# Swaps in a Minibinder for an SseB Family Protein

The target is an SseB family protein from Carbonactinospora thermoautotrophica.

Target sequence: MPDVFSVRPEPSSEAPQAGGVEPIVGEAALFYRGEGDGQRLVEAFRVSRVVLQVLEDPLRIVTLPVRGLSWVPVFTDPEGLARFLRARGEGDREARFVTVSGAHVLDVYLPALPGPMGVVVDPLSRSPVVLPPVSGIVPEEIAVDVTGRRVRPASR

Starting binder, the first reference: MKFTKEEIEKGLKEYQRLFKSWRENEPDDESMIEILEIMSKLFENADRRQYKFILKKLFKRRR

Predicted complex (target, then binder):
């Protein structure tokens, strides 16, 4: 069972278009061809719109606990979320999601969560991006390389 | 319990190998978890100098 945590949704966000038009998609493709740059990848993520699965009553985001860290799955379009859920055996249920900027995920959601968390963009796709919770990616107050290297057991 | 330099390099090599395989095949839940576990173990067991090295190896452009 994935861990879930309450968050405040960003109002008035529109879901990104299908077909991977968000800036992170292009920078990830460059990165995988050996033409990208990690700083540009993070900056592209910050300005991209991403969807996150949510659960209701109360409104909570879904996380993936993996040993000493947890990971927030985000998607560059709703189809990616649907494919992810199908691959995990949840494909026939209507998924609830919110749409926020990558910057909102990094600067607002992650600091509100109970411990160090990274982000995985488009997991179970052919072009995922893994963003660990370190300085230069997440705010310094939650970066494991700044605050100390304390990792938590899974939150269950 | 800090990893030695050799253990860090071995972990990075395995991460890169799995990630390449993930891109070339159809990824599944177990391979996703395995990749994230390696990343978690590297950051759990790295010292301050090693964080910068790990990030450089993971995000450095290749020629």
């Amino acid at each position: 069972m994935p861990d879930v945590f309450s968050v405040r949704p960003e109002p008035s966000s529109e879901a990104p278009q299908a077909g991977g038009v968000e800036p992170i998609v292009g920078e990830a493709a460059l990165f995988y061809r050996g033409e990208g740059d990690g700083q540009r990848l993070v900056e592209a993520f910050r300005v991209s719109r991403v969807v996150l699965q949510v659960l209701e009553d109360p409104l909570r985001i879904v996380t993936l606990p993996v040993r000493g860290l947890s990971w927030v799955p985000v998607f560059t379009d709703p189809e990616g979320l649907a494919r992810f859920l199908r691959a995990r055996g949840e494909g026939d249920r209507e998924a609830r999601f919110v749409t926020v900027s990558g910057a909102h995920v990094l600067d607002v959601y992650l600091p509100a969560l109970p411990g160090p968390m990274g982000v995985v963009v488009d997991p179970l796709s052919r072009s995922p991006v893994v963003l660990p919770p370190v300085s230069g990616i997440v705010p310094e107050e939650i970066a494991v390389d700044v605050t100390g290297r304390r990792v938590r057991p899974a939150s269950r | 319990m800090k990893f030695t330099k050799e253990e860090i390099e071995k972990g990075l090599k395995e991460y890169q190998r799995l990630f390449k395989s993930w891109r070339e095949n159809e990824p599944d839940d177990e391979s996703m978890i395995e990749i994230l576990e390696i990343m978690s173990k590297l950051f759990e067991n790295a010292d301050r100098r090693q964080y910068k090295f790990i990030l450089k190896k993971l995000f450095k452009r290749r020629r």

Every structure and every outcome described here is computed; nothing has been measured in a laboratory.

## Phe43Met with Arg61Pro

Q: Binder Phe43, on helix 2, rests against the target's Pro132 and Val134. Binder Arg61, in the tail after helix 3, has only a slight touch with target Gly36. What happens when Phe43Met and Arg61Pro are made together?

A: The candidate scores far above the reference and replaces it. Met43 now reaches target Leu69 as well as Pro132, while Pro61 rests on target Asp37. Elsewhere, binder Arg48 gains a hydrogen bond to the backbone of Asp145. A flexible, greasy methionine probably suits this nonpolar patch, but the two swaps came together, so neither can claim the gain.

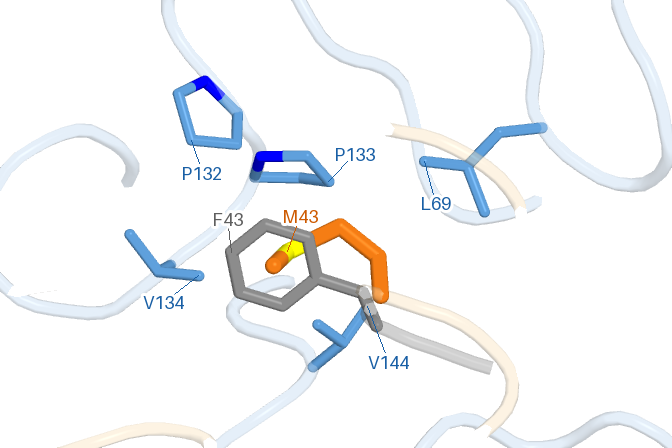
Close-up of binder Phe43Met, with the old side chain in gray, the new one in orange and target residues including Leu69, Pro132 and Val134 in blue. Throughout, dashed lines are the polar contacts of just the one model drawn; the text counts only contacts that most of the models share.

## Met39Trp with Leu55Gln

Q: Met39, on binder helix 2, lies against target Trp71, Val130 and Pro132. Leu55, on helix 3, covers target Val134. How does the reference respond to Met39Trp plus Leu55Gln?

A: This candidate scores far below the reference, which stays in place. Trp39 keeps all three of its predecessor's contacts, but Gln55 leaves Val134 and only grazes target Ser135 and Gly136. Placing a polar side chain where a greasy one sat may be part of the cost, though the pairing leaves the larger tryptophan under suspicion too.

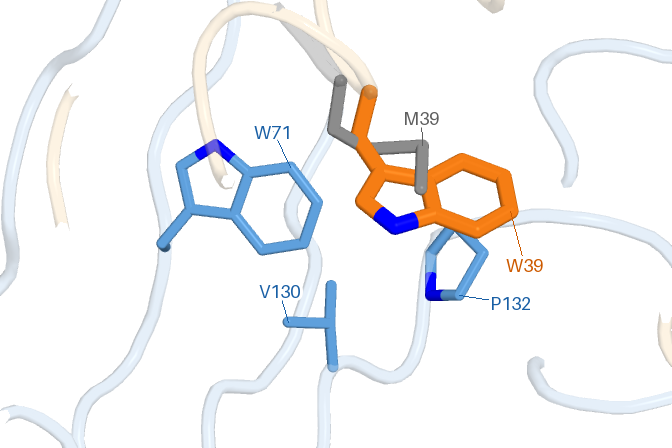
Close-up of binder Met39Trp, with target residues Trp71, Val130 and Pro132.

## Phe59Ile

Q: Phe59 sits near the end of binder helix 3. Its ring touches target Gly38, Leu41, Pro132 and Ile137, and its backbone hydrogen-bonds with the backbone of Gly38. Would Phe59Ile, still greasy but smaller, do as well?

A: No: the predicted score falls far below the reference, and Phe59 is kept. Ile59 touches Phe31 and Gly38 on the target but misses Leu41, Pro132 and Ile137. The likely reason is size, since isoleucine has no ring to cover the same nonpolar surface.

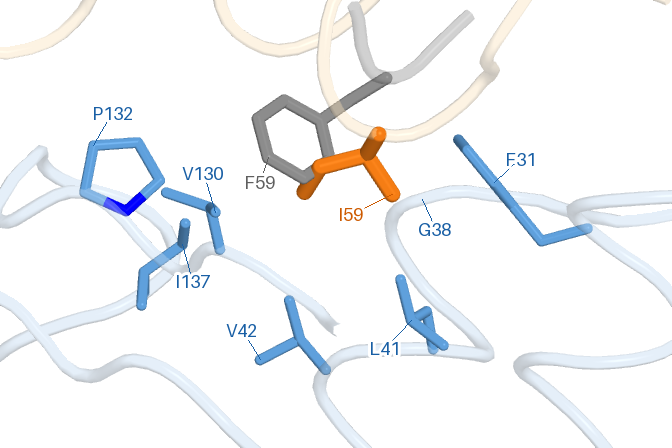
Close-up of binder Phe59Ile, with target residues including Phe31, Gly38, Leu41, Pro132 and Ile137.

## Glu24Val with Arg62His

Q: Glu24, on binder helix 1, has no steady contact with the target. Arg62, in the tail, lies on target Gly34 and hydrogen-bonds to its backbone. What follows from Glu24Val and Arg62His?

A: The candidate scores below the reference and is set aside. Val24 only brushes target Arg126, and His62 touches nothing steadily. Binder Tyr51 and Phe59 pick up Val134 and Leu131, evidently without making up the difference. Losing the Gly34 contact is a plausible cause, but Glu24Val was present as well.

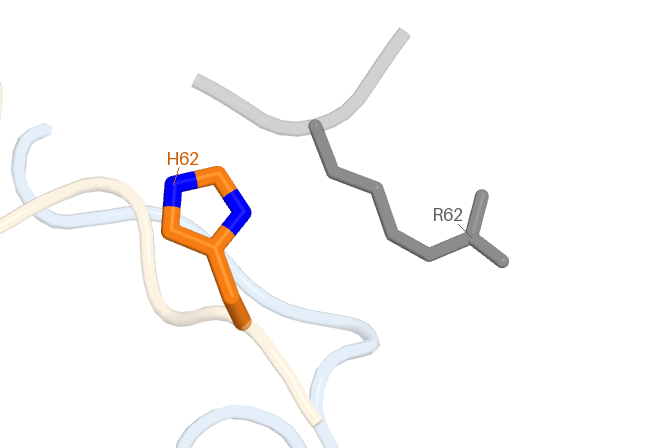
Close-up of binder Arg62His, with the old binder laid onto the new pose and no target residue close enough to be drawn.

## Leu36Ile with Glu44Arg

Q: Leu36, on binder helix 2, is surrounded by target Val66, Trp71, Val120 and Val130. Further along the helix, Glu44 lies loosely near target Arg67, Gly68 and Arg149. What do Leu36Ile and Glu44Arg do?

A: The score drops far below the reference, which is unchanged. The model offers no trustworthy placement for this variant, so its new contacts can't be read. One swap only reshapes a greasy side chain; the other puts a positive charge near two target arginines, where repulsion is likely. That makes Glu44Arg a reasonable suspect, not a proven one.

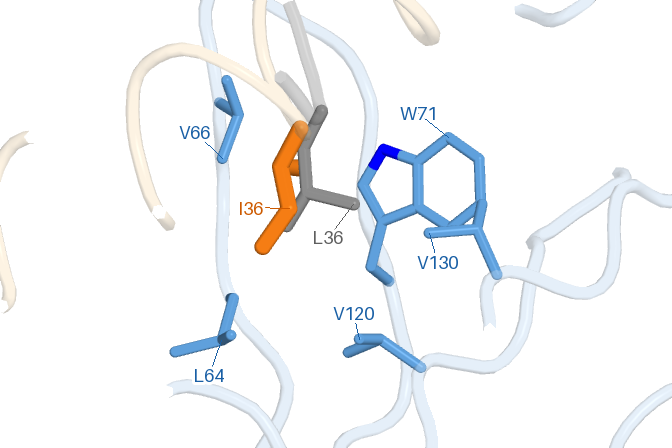
Close-up of binder Leu36Ile, with target residues Leu64, Val66, Trp71, Val120 and Val130.

## Phe59Arg

Q: Phe59 returns, with its ring against target Gly38, Leu41, Pro132 and Ile137. This time the swap is Phe59Arg, long and charged. Can length stand in for the ring?

A: Apparently not, as the candidate scores far below the reference. Arg59 touches target Phe31 and Gly38, the same two residues that isoleucine reached, and again loses the other three. A charged side chain is a poor match for a nonpolar surface, and neither replacement restores what the phenylalanine ring covers.

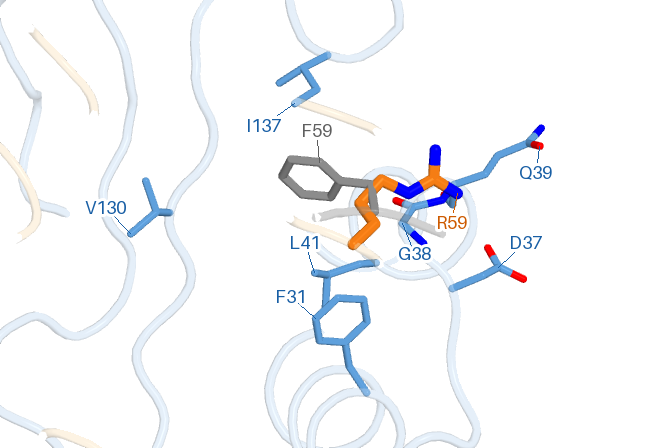
Close-up of binder Phe59Arg, with target residues including Phe31, Gly38, Leu41 and Ile137.

## Phe19Ala with Ile33Glu

Q: Phe19, on binder helix 1, lies against target Pro128 and Val130. Ile33, on helix 2, makes slight contact with target Val66 and Arg88. What is the effect of Phe19Ala and Ile33Glu together?

A: It is a large drop: the candidate scores far below the reference. Ala19 no longer reaches the target, while Glu33 keeps the same light touches as isoleucine. Alanine is probably too short to fill the space, but a new charge at position 33 may also hurt, and this pair can't separate them.

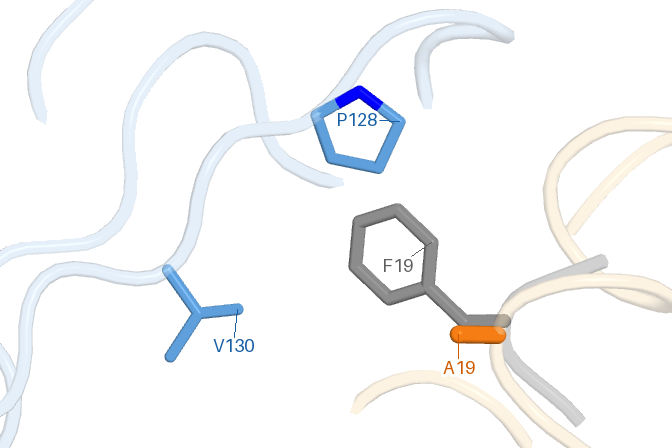
Close-up of binder Phe19Ala, with target residues Pro128 and Val130.

## Arg48Tyr

Q: At the start of binder helix 3, the Arg48 side chain hydrogen-bonds to the backbone of target Asp145. Does Arg48Tyr hold that spot?

A: Less well, according to the prediction; the candidate scores below the reference, so Arg48 remains. Tyr48 only skims Asp145, and the hydrogen bond is gone. As this is a single swap, the drop belongs to it, and the lost bond is the likely reason.

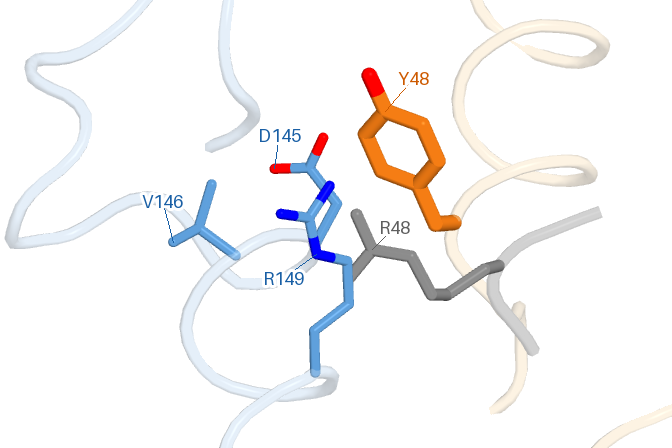
Close-up of binder Arg48Tyr, with target residues Asp145, Val146 and Arg149.

## Arg62Pro

Q: Arg62 still lies on target Gly34 and hydrogen-bonds to its backbone. What if the swap is Arg62Pro, which gives up both the charge and the reach?

A: The candidate scores above the reference and takes its place. Pro62 settles on target Phe31 and Tyr32, and binder Met43 now also meets Pro133 and Val134. A compact nonpolar residue beside two aromatic ones is a likely source of the gain. Histidine, tried here earlier alongside another swap, found no such contact.

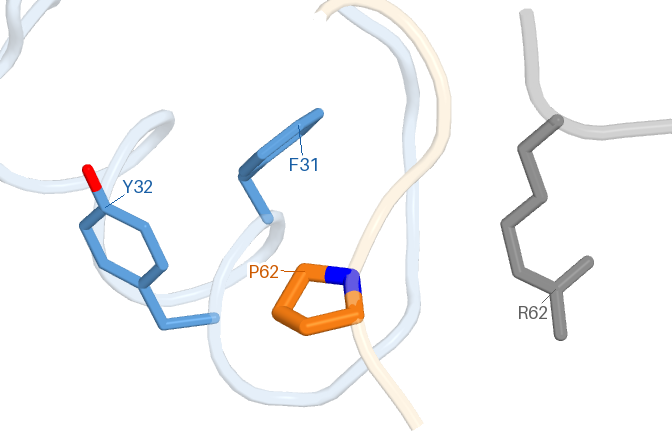
Close-up of binder Arg62Pro, with the old binder laid onto the new pose and target residues Phe31 and Tyr32.

## Lys41Tyr

Q: Lys41, on binder helix 2, lies along target Arg67, placing two positive charges close together. Does Lys41Tyr, which removes that clash of charge, help?

A: It scores far below the reference, so Lys41 stays. Tyr41 still rests on Arg67, and the like charges are gone, yet binder Met43, Tyr51 and Leu55 each lose a target contact. Those losses fit the direction of the result, but why one swap here costs so much isn't clear from the contacts.

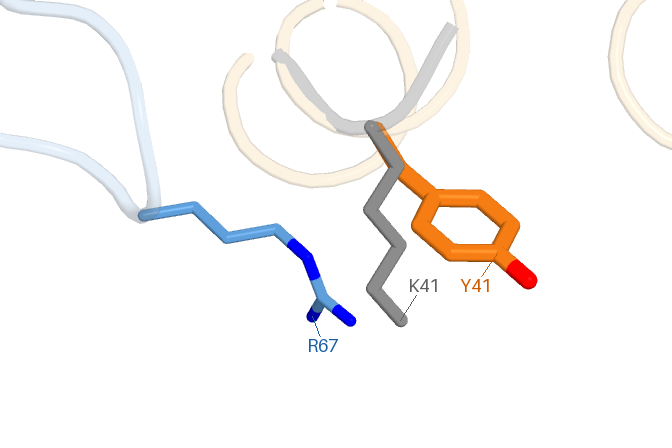
Close-up of binder Lys41Tyr, with target residue Arg67.

## Asp28Leu

Q: Asp28 is in the loop between binder helices 1 and 2, with only a faint touch on target Leu124. Could Asp28Leu make more of that greasy neighbor?

A: The prediction says no, and by a wide margin: the candidate scores far below the reference. No reliable placement emerges, so there are no new contacts to judge. Asp28 did little at the interface, and its contacts don't explain the size of the fall.

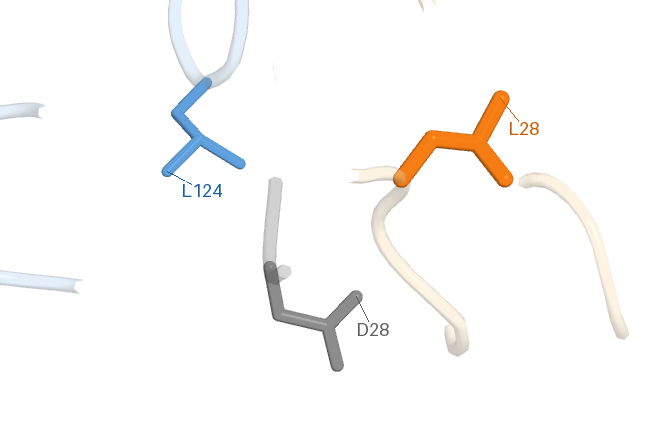
Close-up of binder Asp28Leu, with the variant laid onto the earlier design's pose and target residue Leu124.

## Leu36Met with Ser40Phe

Q: Leu36 covers target Val66, Trp71 and Val130. One helical turn on, the Ser40 side chain hydrogen-bonds to the backbone of Val66 and to Trp71. What do Leu36Met and Ser40Phe do to this stretch of helix 2?

A: The candidate scores far below the reference, again without a dependable pose. Phenylalanine is much bulkier than serine and can't form serine's side-chain hydrogen bonds, so Ser40Phe may account for much of the loss. Leu36Met is the gentler change, but it isn't cleared.

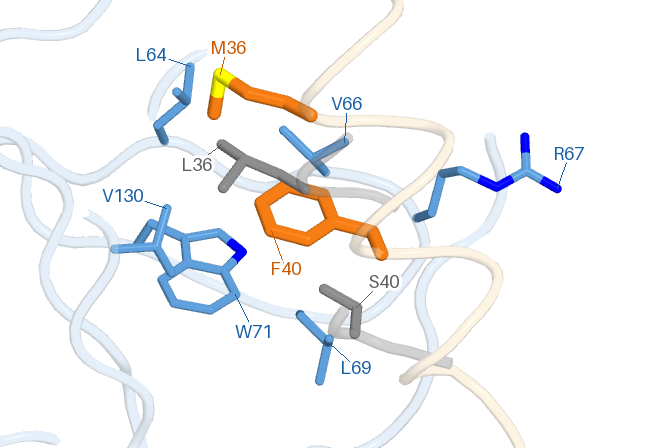
Close-up of binder Leu36Met and Ser40Phe, with target residues including Val66, Leu69, Trp71 and Val130.

## Arg23Thr with Met32Asn

Q: Arg23, on binder helix 1, lies on target Tyr32. Met32, on helix 2, fits among target Phe84, Pro123 and Leu124. What becomes of the reference with Arg23Thr and Met32Asn?

A: It scores far lower, and the reference holds. The model can't place this variant with confidence either. Asparagine is polar where methionine met greasy neighbors, and threonine is far shorter than arginine. Either loss could matter, and nothing here divides the blame.

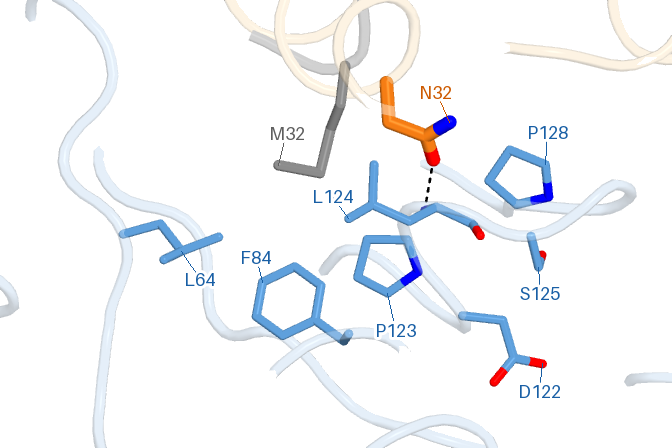
Close-up of binder Met32Asn, with target residues including Phe84, Pro123 and Leu124.

## Asn25Tyr with Leu55Glu

Q: Asn25, in the loop after binder helix 1, only grazes target Arg126. Leu55 sits against target Val134 and Ile137. How do Asn25Tyr and Leu55Glu fare?

A: They land far below the reference. Tyr25 finds no steady contact, and Glu55 keeps Val134 but loses Ile137. Binder Met43 and Tyr51 also give up contacts. A negative charge beside nonpolar residues is a likely problem, though Asn25Tyr may contribute.

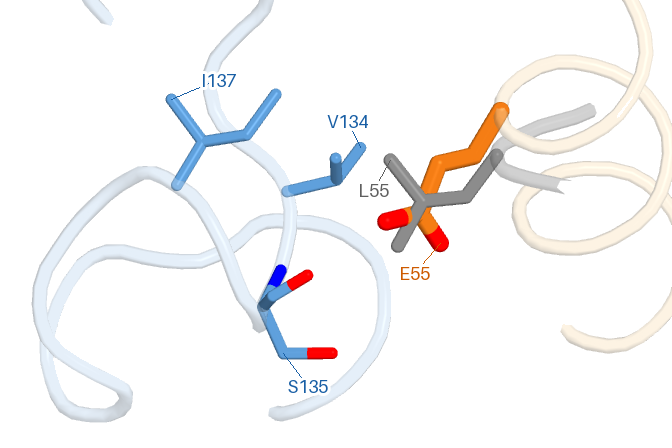
Close-up of binder Leu55Glu, with target residues Val134, Ser135 and Ile137.

## Leu55Ser with Pro61Val

Q: Leu55 again covers target Val134 and Ile137, while Pro61 touches target Phe31, Gly34, Glu35 and Gly36. What do Leu55Ser and Pro61Val change?

A: The computed score is far below the reference, which survives intact. Ser55 just grazes Val134, and Val61 retains only Gly34. Both positions lose nonpolar contact, probably because serine is small and polar and valine doesn't replace proline's fit. Their shares can't be told apart.

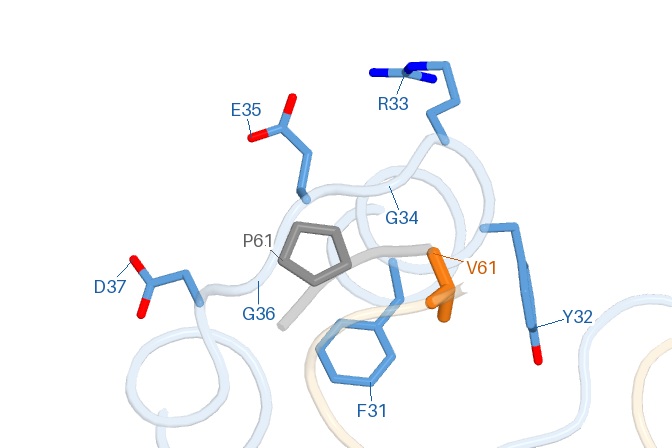
Close-up of binder Pro61Val, with target residues including Phe31, Gly34, Glu35 and Gly36.

## Phe19Met with Asp29Leu

Q: Phe19 touches target Tyr32 and Pro128. Asp29, at the start of binder helix 2, forms a salt bridge with target Arg88. What happens on Phe19Met and Asp29Leu, which gives up that salt bridge?

A: The candidate scores above the reference and becomes the new one. Met19 keeps Tyr32, and Leu29 lies on Ala87 and Arg88. Binder Trp22 gains a hydrogen bond to the backbone of Ser125. Greasy contact at position 29 may repay the lost charge pairing, but the credit belongs to the pair.

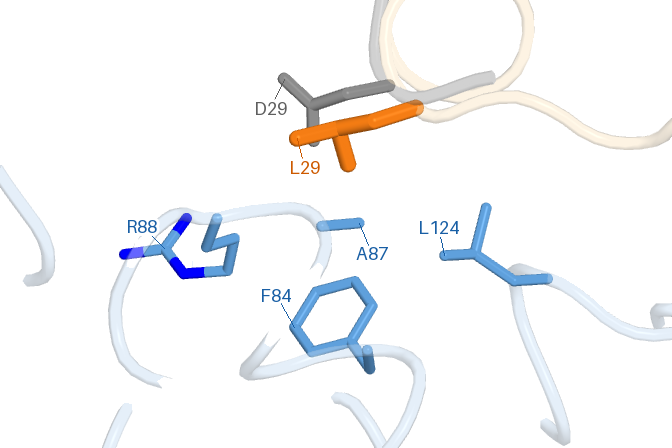
Close-up of binder Asp29Leu, with target residues Phe84, Ala87, Arg88 and Leu124.

## Trp22Tyr

Q: Trp22, on binder helix 1, covers target Pro123, Leu124 and Pro128, and its side chain hydrogen-bonds to the backbone of Ser125. Is Trp22Tyr, a smaller aromatic, an adequate substitute?

A: More than adequate, by prediction: it scores above the reference and is carried forward. Tyr22 stays on Pro128 and hydrogen-bonds to the backbones of both Leu124 and Ser125. The extra polar contact probably outweighs the smaller greasy surface.

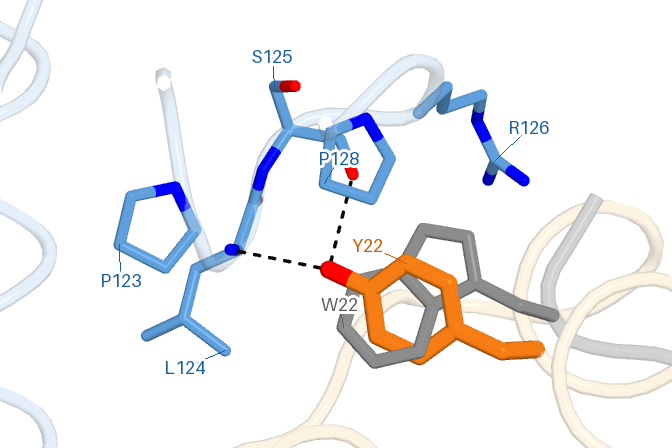
Close-up of binder Trp22Tyr, with target residues including Pro123, Leu124, Ser125 and Pro128.

## Pro27Ile with Glu37Asp

Q: Pro27, in the loop before binder helix 2, touches target Leu124, Ser125 and Arg126. Glu37, on helix 2, lies on target Val66. Do Pro27Ile and Glu37Asp shift the balance?

A: Hardly; the candidate scores level with the reference, which is retained. Ile27 keeps Leu124 and Arg126, and Asp37 forms a salt bridge with target Arg67. Meanwhile, binder Glu26 loses its salt bridge with Arg126. One charge pairing gained and another lost may roughly cancel.

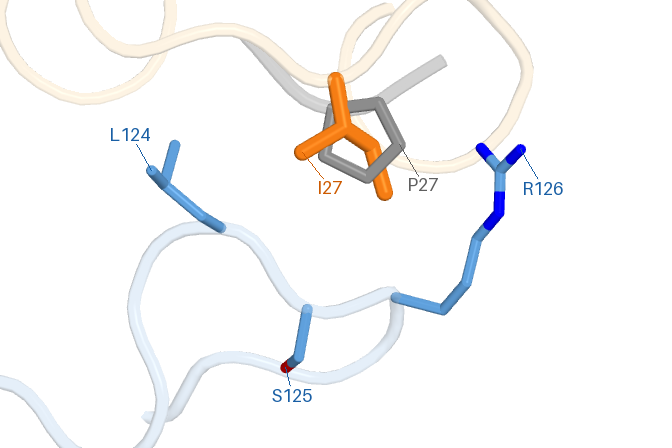
Close-up of binder Pro27Ile, with target residues Leu124, Ser125 and Arg126.

## Lys2Glu

Q: Lys2, near the binder's start, sits close to target Arg149, positive beside positive. Does Lys2Glu turn that into an attraction?

A: No such attraction appears, and the candidate scores below the reference. Glu2 makes no steady contact with the target. Opposite charge helps only if the partners meet; the contacts don't show why lysine does better.

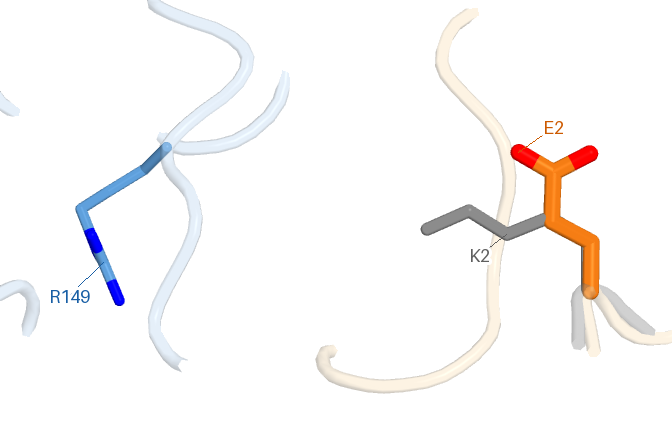
Close-up of binder Lys2Glu, with target residue Arg149.

## The final design

The best design overall is the reference set by Trp22Tyr. It carries Phe19Met, Trp22Tyr, Asp29Leu, Phe43Met, Arg61Pro and Arg62Pro, and its predicted score is far above the starting binder's.

Final sequence: MKFTKEEIEKGLKEYQRLMKSYRENEPDLESMIEILEIMSKLMENADRRQYKFILKKLFKPPR

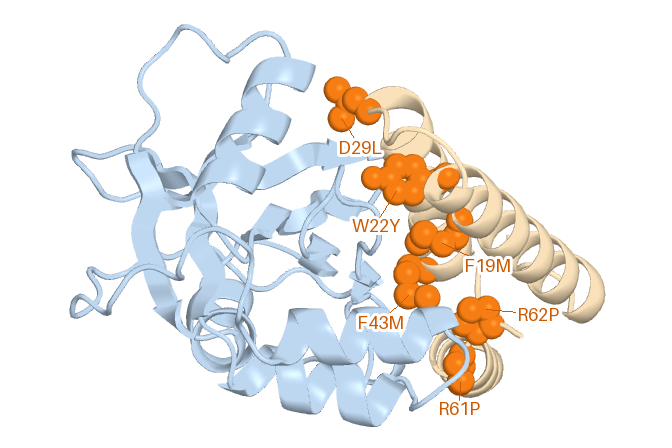
The whole final complex, with the target in pale blue, the binder in pale orange and the side chains that differ from the start as orange spheres.

## What this target wants from a binder

The predictions favor a greasy core with polar contacts at its edges. Position 59 gives the clearest lesson: phenylalanine is favored, and both isoleucine and arginine, each tested alone, fall far behind. At position 55, leucine covers target Val134 and Ile137; glutamine, glutamate and serine all came with large drops, though always beside another swap. Leu36 and Met32 also fill nonpolar sites, but their evidence comes only from pairs. Met43 and Met19 arrived in favorable pairs, so flexible, greasy side chains look suitable there without being proven.

Around the edges, specific polar contacts appear worth keeping. Tyr22 is favored over tryptophan and bonds to the target's backbone at Leu124 and Ser125. Arg48 is favored over tyrosine and bonds to the backbone at Asp145. Ser40 bonds to Val66 and Trp71, and a bulky replacement there is risky, though it was tested only in a pair.

In the tail, proline at 62 is favored over arginine, lying against Phe31 and Tyr32. Pro61 looks useful too, on paired evidence.

Charge needs more care. Leu29 came with a gain despite losing a salt bridge, whereas removing or reversing a like charge at Lys41 or Lys2 lowered the score. The predictions therefore advise against polar swaps in the greasy core, against adding positive charge near Arg67 and Arg149 without good reason, and against assuming that a residue with few contacts, such as Asp28, is free to change.